User: A lone histidine sits on a loop in this target site, among strands and helices rich in arginine. The target is the small subunit of a phage terminase from Aureliella helgolandensis, paired with a 90-residue minibinder.

Target sequence: MSNLKAKTEAKLAEPKTLDETNILSGADILTADKLRAVPVVTHEWKAGSQVYVAELTADERDELEQSWGDYKRERDEEDGIGFRAWCAAYCICDASRNRTFIGRQVEAAETIGKKRGKTASRIFNTAARINGLTKADIDELEKN

Starting binder: SEKEEEKEIAKEYALKVLKKEGIEVDEENISVFVEKDYDDDEFYVVVEVEADGETIVVTYEPEGEKIVALSNENGSLFKEYTKEEVEALQ

Here is the predicted structure of the unmutated complex.
């Protein structure tokens, strides 16, 4: 009863212009966001274990894509690391969002690409979801 | 559809497990996602709960040995349940 009344009244009061929505000021935009470290269960790799996956800044997202492009240009065509393992290696972090494999990206991606696919998929799916990587984005990144 | 049914099952299981762990949940702060293993057609369901500035993640694996797992972003919570254990909860 009470929830229905509130919903009905909210619908009838819906804004007719954008000035009734929360349009951010410049000061609001310059305030930093709190980025997440999202837990992902990794029990297939080790019983009772988990990792975290970083929500990236725009700069980190650019670095991920640029470093992937740089790696693809230099790798051996036959034994190359896939983007999914690359992205997982980039985004794995601790609970404070400190990325785990800084300075060890290629080693980590190669290792993850050789691990059980179900777990690597869960890590990558989390990274893609929280960072807004669409299927189209992923397909493009996986092309030569 | 089948994916929508699994979302409801996962949400129900997540709520039971969160209640068991003494975590109060506002249903407006729950998000449910169906995701697939890219190597096969198995899927799992992720229930994300935002509570007091912290993300709690409940993973439901219909086909796995560990069916429901909870963890939070600071690592102070990690629990695993079988389907039978969850279904025995109030």

How do they meet?

Reply: Every structure here is computed, and every verdict on binding is a prediction from a modelled interface, not a measurement. The binder's early strands and loops face the target helix carrying K118, S121, R122, N125 and R129. Its later strands cover target P39, V41, Q50 and that histidine, H43.

User: Characterise the effect of the binder changes F33Y/D39E/E61K.

Reply: Very unfavourable: predicted binding suffers badly, and no reliable pose emerges. Originally, F33 rests on target R129, D39 grazes target G117 and S121, and E61 forms salt bridges with target K118 and R122. A lysine there could be repelled, but three simultaneous changes obscure the cause.

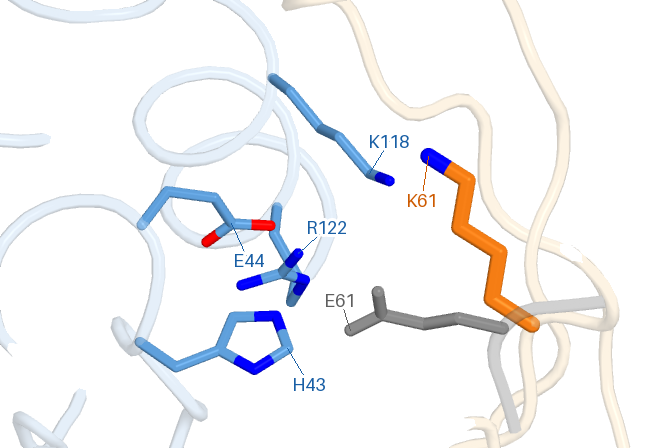
E61K laid onto the earlier pose near target H43, E44, K118 and R122, with the old side chain gray, the new one orange and target residues blue. Only one of the repeated predictions is pictured each time, with dashes for its possible hydrogen bonds; the text follows the consensus of the predictions, so the two can differ.

User: If F33N/E35R/N74D were the only difference from the running best, would binding remain the same?

Reply: No, it is predicted to fall sharply, with no dependable pose. F33 and E35 both engage target R129, while N74 only brushes target Y52 and A95. Replacing a salt bridge with two facing arginines is a plausible culprit.

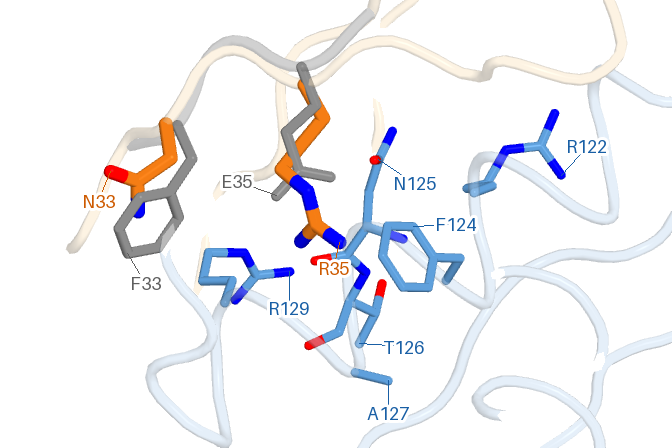
E35R and F33N laid onto the earlier pose near target R122, N125 and R129.

User: Is D39E alone bad news for binding?

Reply: Yes, very bad news in the prediction: the model cannot place the binder confidently. The slight contacts of this loop aspartate don't explain why one extra methylene matters. It could account for the first design's result by itself, leaving E61K unjudged.

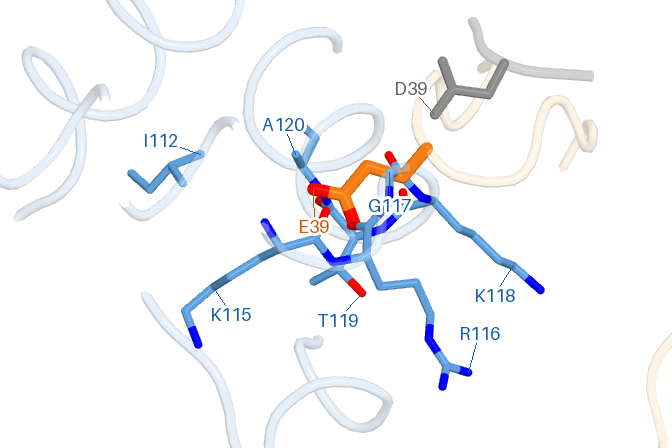
D39E laid onto the earlier pose near target K115, R116, G117 and K118.

User: Does Y38F/G64E/L77F make the association less stable?

Reply: No, the modelled association becomes more stable, and this is the new running best. Without its hydroxyl, loop residue 38 keeps its contacts with target R84 and S121 and adds A120 and F124, suggesting a spot suited to a nonpolar ring. E64 gains a salt bridge to target K118, and F77 just reaches target Q50. No single change can claim the gain.

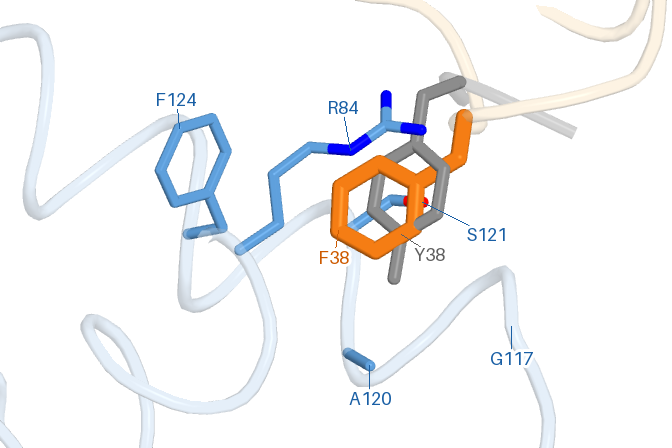
Y38F beside target R84, A120, S121 and F124.

User: Good or bad for binding: F78V?

Reply: Bad, by the prediction. On the binder's fifth strand, F78 lies against target V41 and G48. Valine touches G48 and Q50 but loses V41, probably because it is too short to cover that hydrophobic side chain.

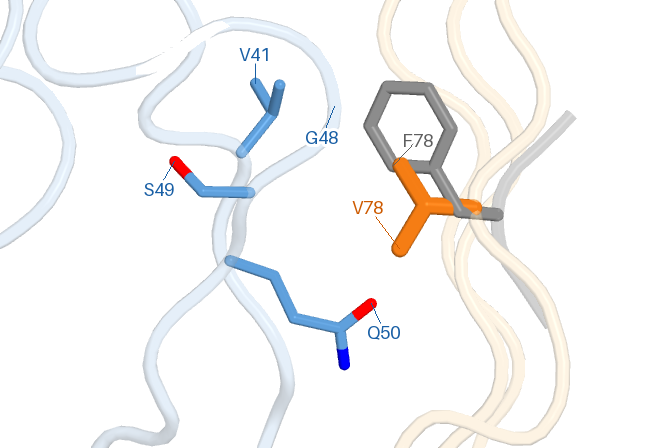
F78V beside target V41, G48, S49 and Q50.

User: What effect does E54D/E61F/F78V have?

Reply: Neutral: predicted binding is essentially unaltered, so the running best stays. On the third strand, E61 gives up a hydrogen bond to target H43, a salt bridge to R122 and an awkward closeness to the target's acidic E44. F61 instead packs against V41, H43 and R122. Since residue 54 makes no lasting contact, the new ring may be offsetting the cost of F78V.

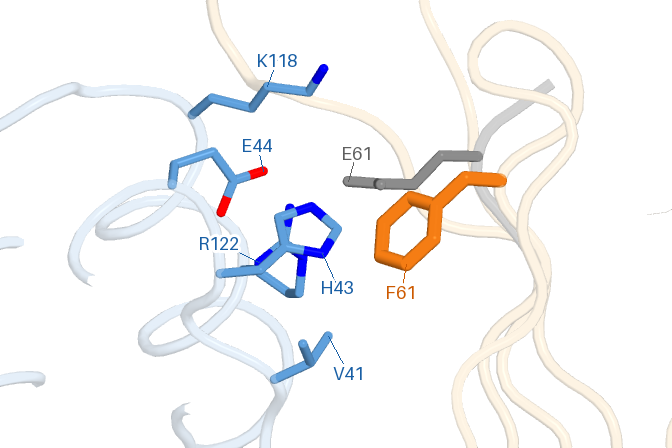
E61F beside target V41, H43, E44 and R122.

User: With only F33K/E35D/F38L changed, would binding stay the same?

Reply: No, it is expected to drop steeply, and no credible pose remains. Lysine brings positive charge toward target R129, aspartate shortens the acid that pairs with it, and leucine removes the ring beside target F124. Any of these might contribute.

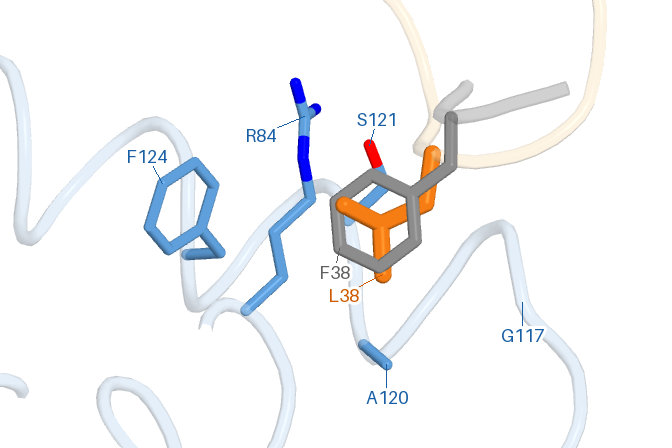
F38L with target R84, A120, S121 and F124.

User: Is F38N/L70S/S71L bad news?

Reply: Yes, the predicted loss is large. N38 only skims target R84 and S121. On the fourth strand, L70 covers target P39, V40, V41 and Q50, whereas serine keeps just P39 and a hydrogen bond to Q50. L71 loses the serine's faint contacts. Stripping nonpolar surface from two patches is the likely cost.

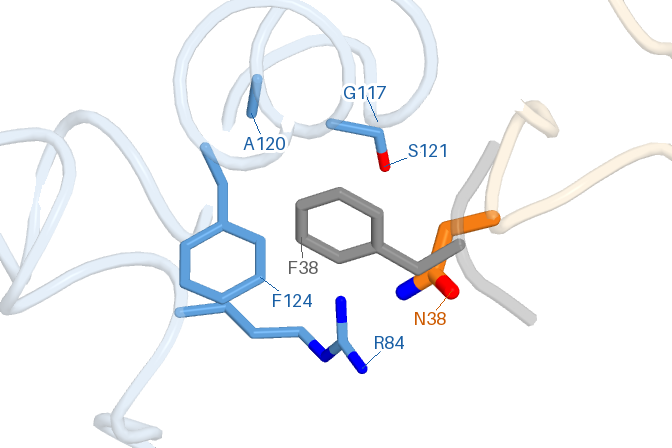
F38N with target R84, A120, S121 and F124.

User: Does K36Q/A51K/F78V destabilise the complex?

Reply: Yes, the computed association is less stable. Q36 retains the hydrogen bond to target N125, which uses the binder's backbone, and residue 51 stays clear of the target. V78 again misses target V41, and the decline resembles that of F78V alone.

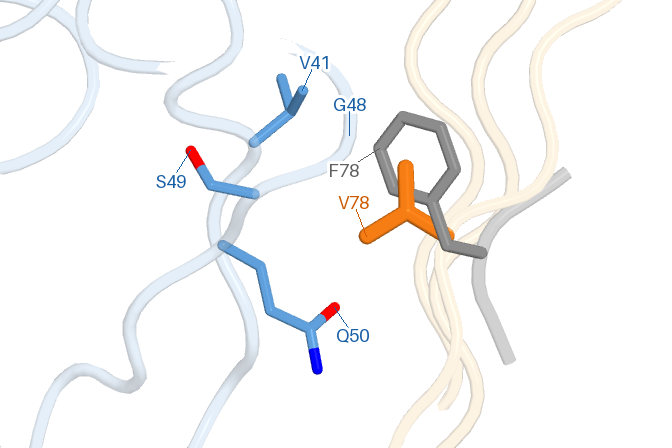
F78V with target V41, G48, S49 and Q50.

User: Good or bad: D37N/F38M/V46Y?

Reply: Very bad, as modelled. N37 still leans on target K118, and Y46 reaches target R122. M38 keeps target R84 and the backbone hydrogen bond to S121 but loses A120 and F124. A flexible chain may fill this spot less well than a ring, though it is not tested alone.

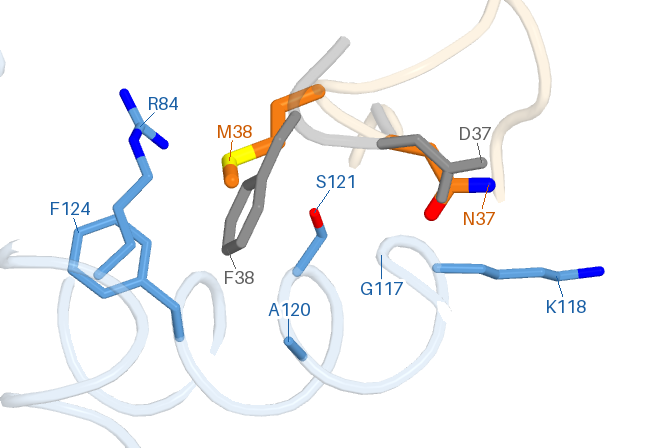
F38M and D37N near target R84, K118, S121 and F124.

User: Characterise the effect of N72V.

Reply: Strongly unfavourable for predicted binding. This loop asparagine hydrogen-bonds to the backbone of target A37 and packs against Y52. Valine's side chain cannot make that bond and only grazes target P39 and Y52, so this design seems to lose an anchor without compensation.

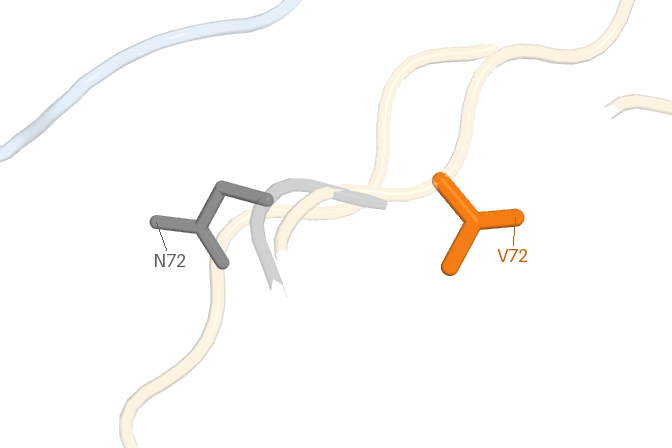
N72V with the old binder laid onto the new pose and no target residue near enough to draw.

User: Would binding be unchanged with F43L as the only difference?

Reply: Yes, it is predicted to stay about the same, and the change is not kept. Neither side chain at this position on the binder's second strand holds a contact with the target.

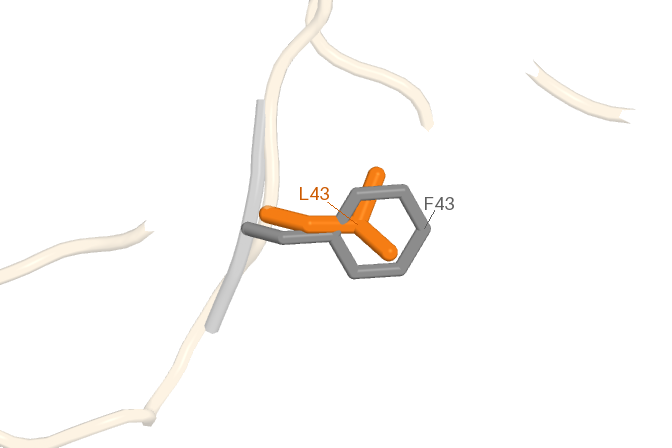
F43L, with no target residue near enough to draw.

User: Does E42D/K66L/N72V spell trouble for binding?

Reply: Yes, serious trouble in the model. The shorter D42 loses the salt bridge to target K118, L66 rests on target H43 as the lysine does, and V72 trades target A37 and Y52 for P39. N72V alone is similarly costly, so the others are hard to judge.

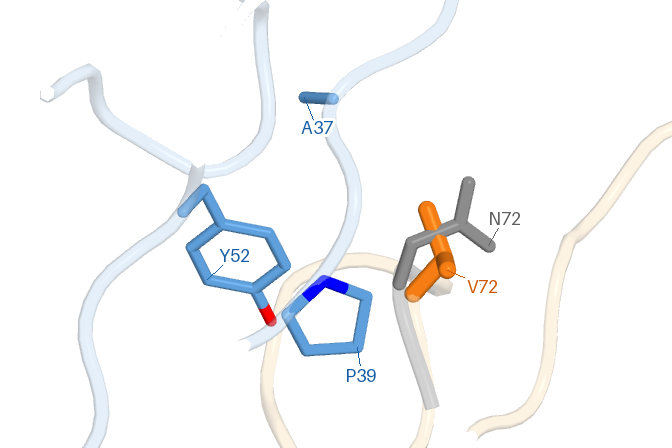
N72V near target A37, P39 and Y52.

User: Does E61F/K66L/N72V make the association less stable?

Reply: No, it is predicted to become more stable, and all three changes enter the running best. F61 packs against target V41, H43 and R122, with L66 also on H43 and V72 on target P39. Binder E64 now hydrogen-bonds to H43, and binder S71 gains a backbone hydrogen bond to target Y52. The previous design shares K66L/N72V, so the difference lies in adding F61, retaining E42, or both. The cost of N72V evidently depends on its company.

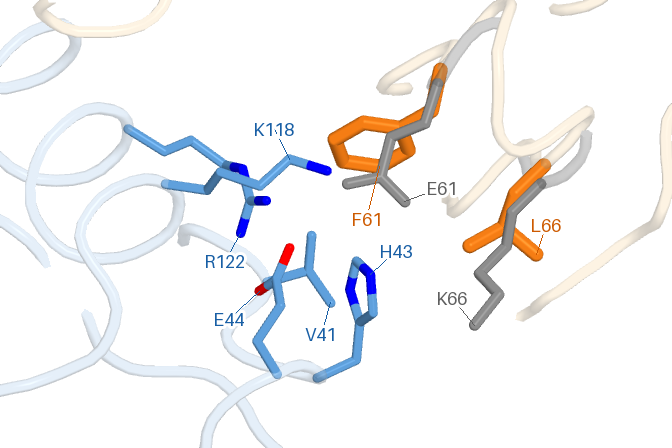
E61F and K66L beside target V41, H43, E44 and R122.

User: Good or bad on this new background: F78V?

Reply: Bad, the prediction says. F78 covers target V41, G48 and S49, while valine manages G48 and Q50, and binder E64 loses its bond to target H43. Even with F61 on V41, the larger side chain appears useful.

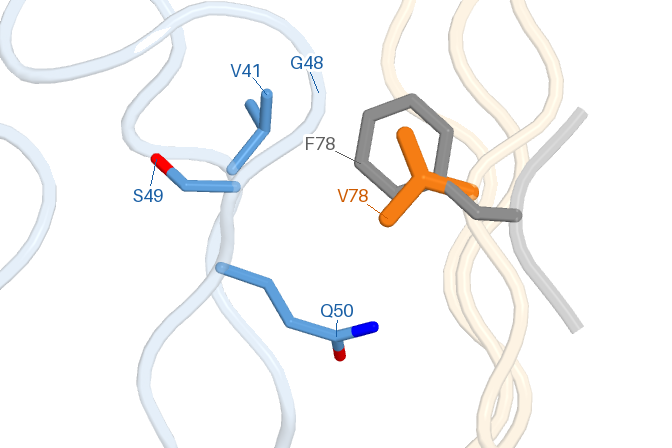
F78V near target V41, G48, S49 and Q50.

User: How does E42Q/E64N/L70N affect binding?

Reply: Very unfavourably: computed binding is far weaker. Q42 reduces a salt bridge with target K118 to a hydrogen bond, and N64 lets go of both K118 and H43. N70 hydrogen-bonds to target Q50 but leaves V40 and V41. Lost charge pairing and lost hydrophobic cover may both matter.

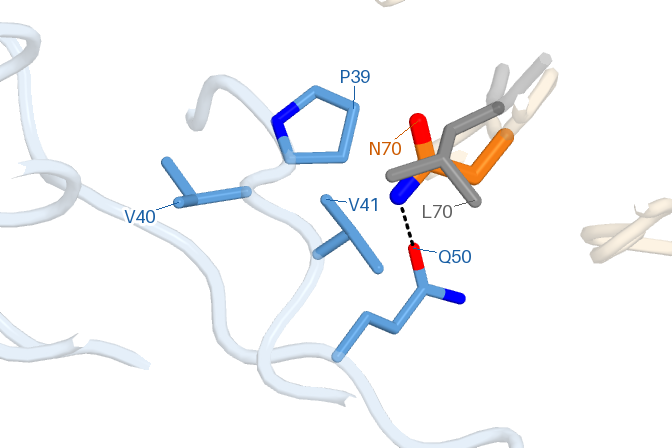
L70N beside target P39, V40, V41 and Q50.

User: If only E35M/E42R/F78M differed, would binding hold steady?

Reply: No, a large decrease is predicted, without a trustworthy pose. The changes remove the acids paired with target R129 and K118, along with the ring on target V41. Arginine might also repel K118.

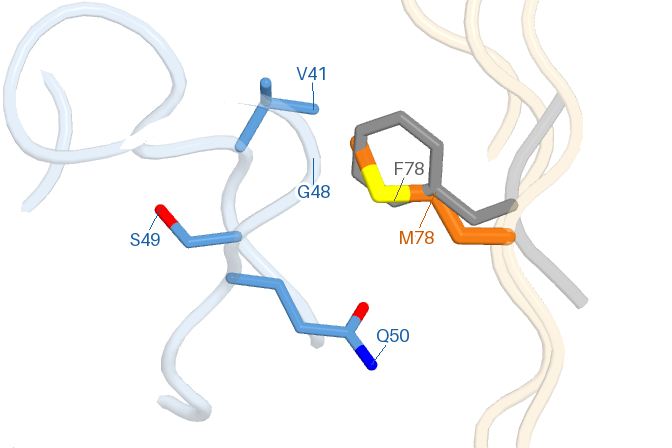
F78M with target V41, G48, S49 and Q50.

User: Is E35M/V57I/E64P bad news for binding?

Reply: Yes, predicted binding falls a long way, and the pose is uncertain. Methionine cannot form the salt bridge to target R129, isoleucine adds bulk where V57 meets target P39, and proline removes the acid serving target H43 and K118. Every design replacing E35 fares badly, but each carries other changes too.

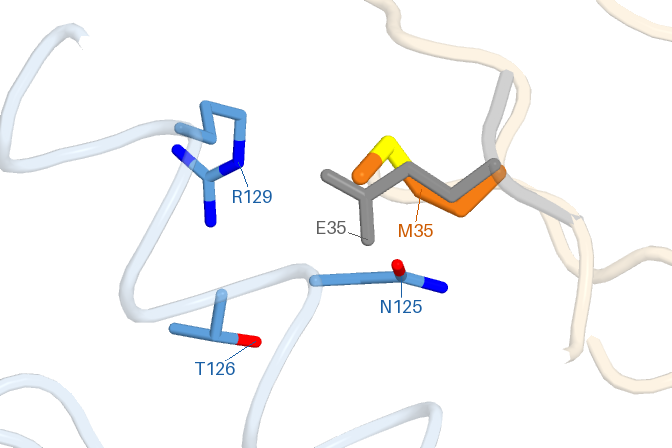
E35M near target N125, T126 and R129.

User: Does G75P make the association less stable?

Reply: No, the modelled association becomes more stable, making this the running best. Proline preserves the loop's backbone hydrogen bond to target Q50 and adds packing against Y52 and A95. Its ring supplies nonpolar surface that glycine lacks and may also stiffen the loop.

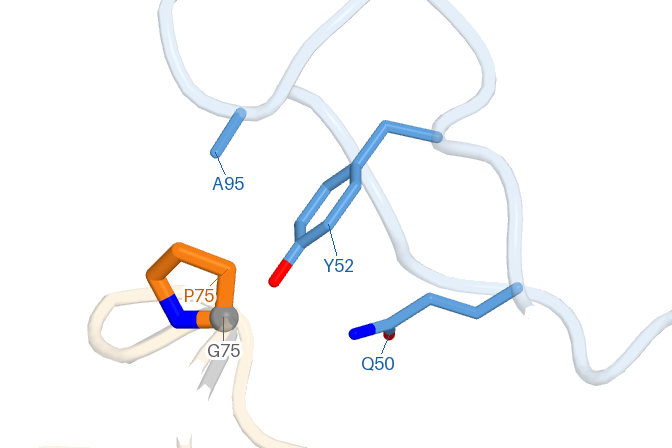
G75P beside target Q50, Y52 and A95.

User: Which design is best overall?

Reply: That one, carrying Y38F/E61F/G64E/K66L/N72V/G75P/L77F. It has a confidently modelled interface and is predicted to bind far better than the start.

Final binder: SEKEEEKEIAKEYALKVLKKEGIEVDEENISVFVEKDFDDDEFYVVVEVEADGETIVVTYFPEEELIVALSVENPSFFKEYTKEEVEALQ

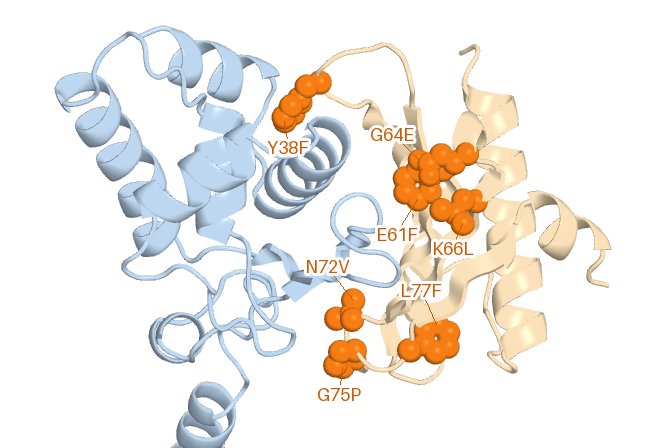
The whole final complex, with the target pale blue, the binder pale orange and side chains that differ from the start as orange spheres.

User: What does this target want from a binder?

Reply: The predictions favor nonpolar cover over the target's strands and neighboring loops: F61, L70 and F78 around target V41, and P75 against target Y52 and A95. Along the target helix, they favor an aromatic ring at binder position 38 beside F124, with acids facing the basic residues: binder E35 and E48 for R129, and E42 for K118. Single changes support F78 and P75, while the rest is inferred from combined changes and contacts.

The predictions argue against lengthening binder D39, shrinking F78 to valine, or replacing N72 with valine in isolation. Less directly, they discourage small polar side chains at binder positions 38 and 70, and positive charges facing the target's basic helix.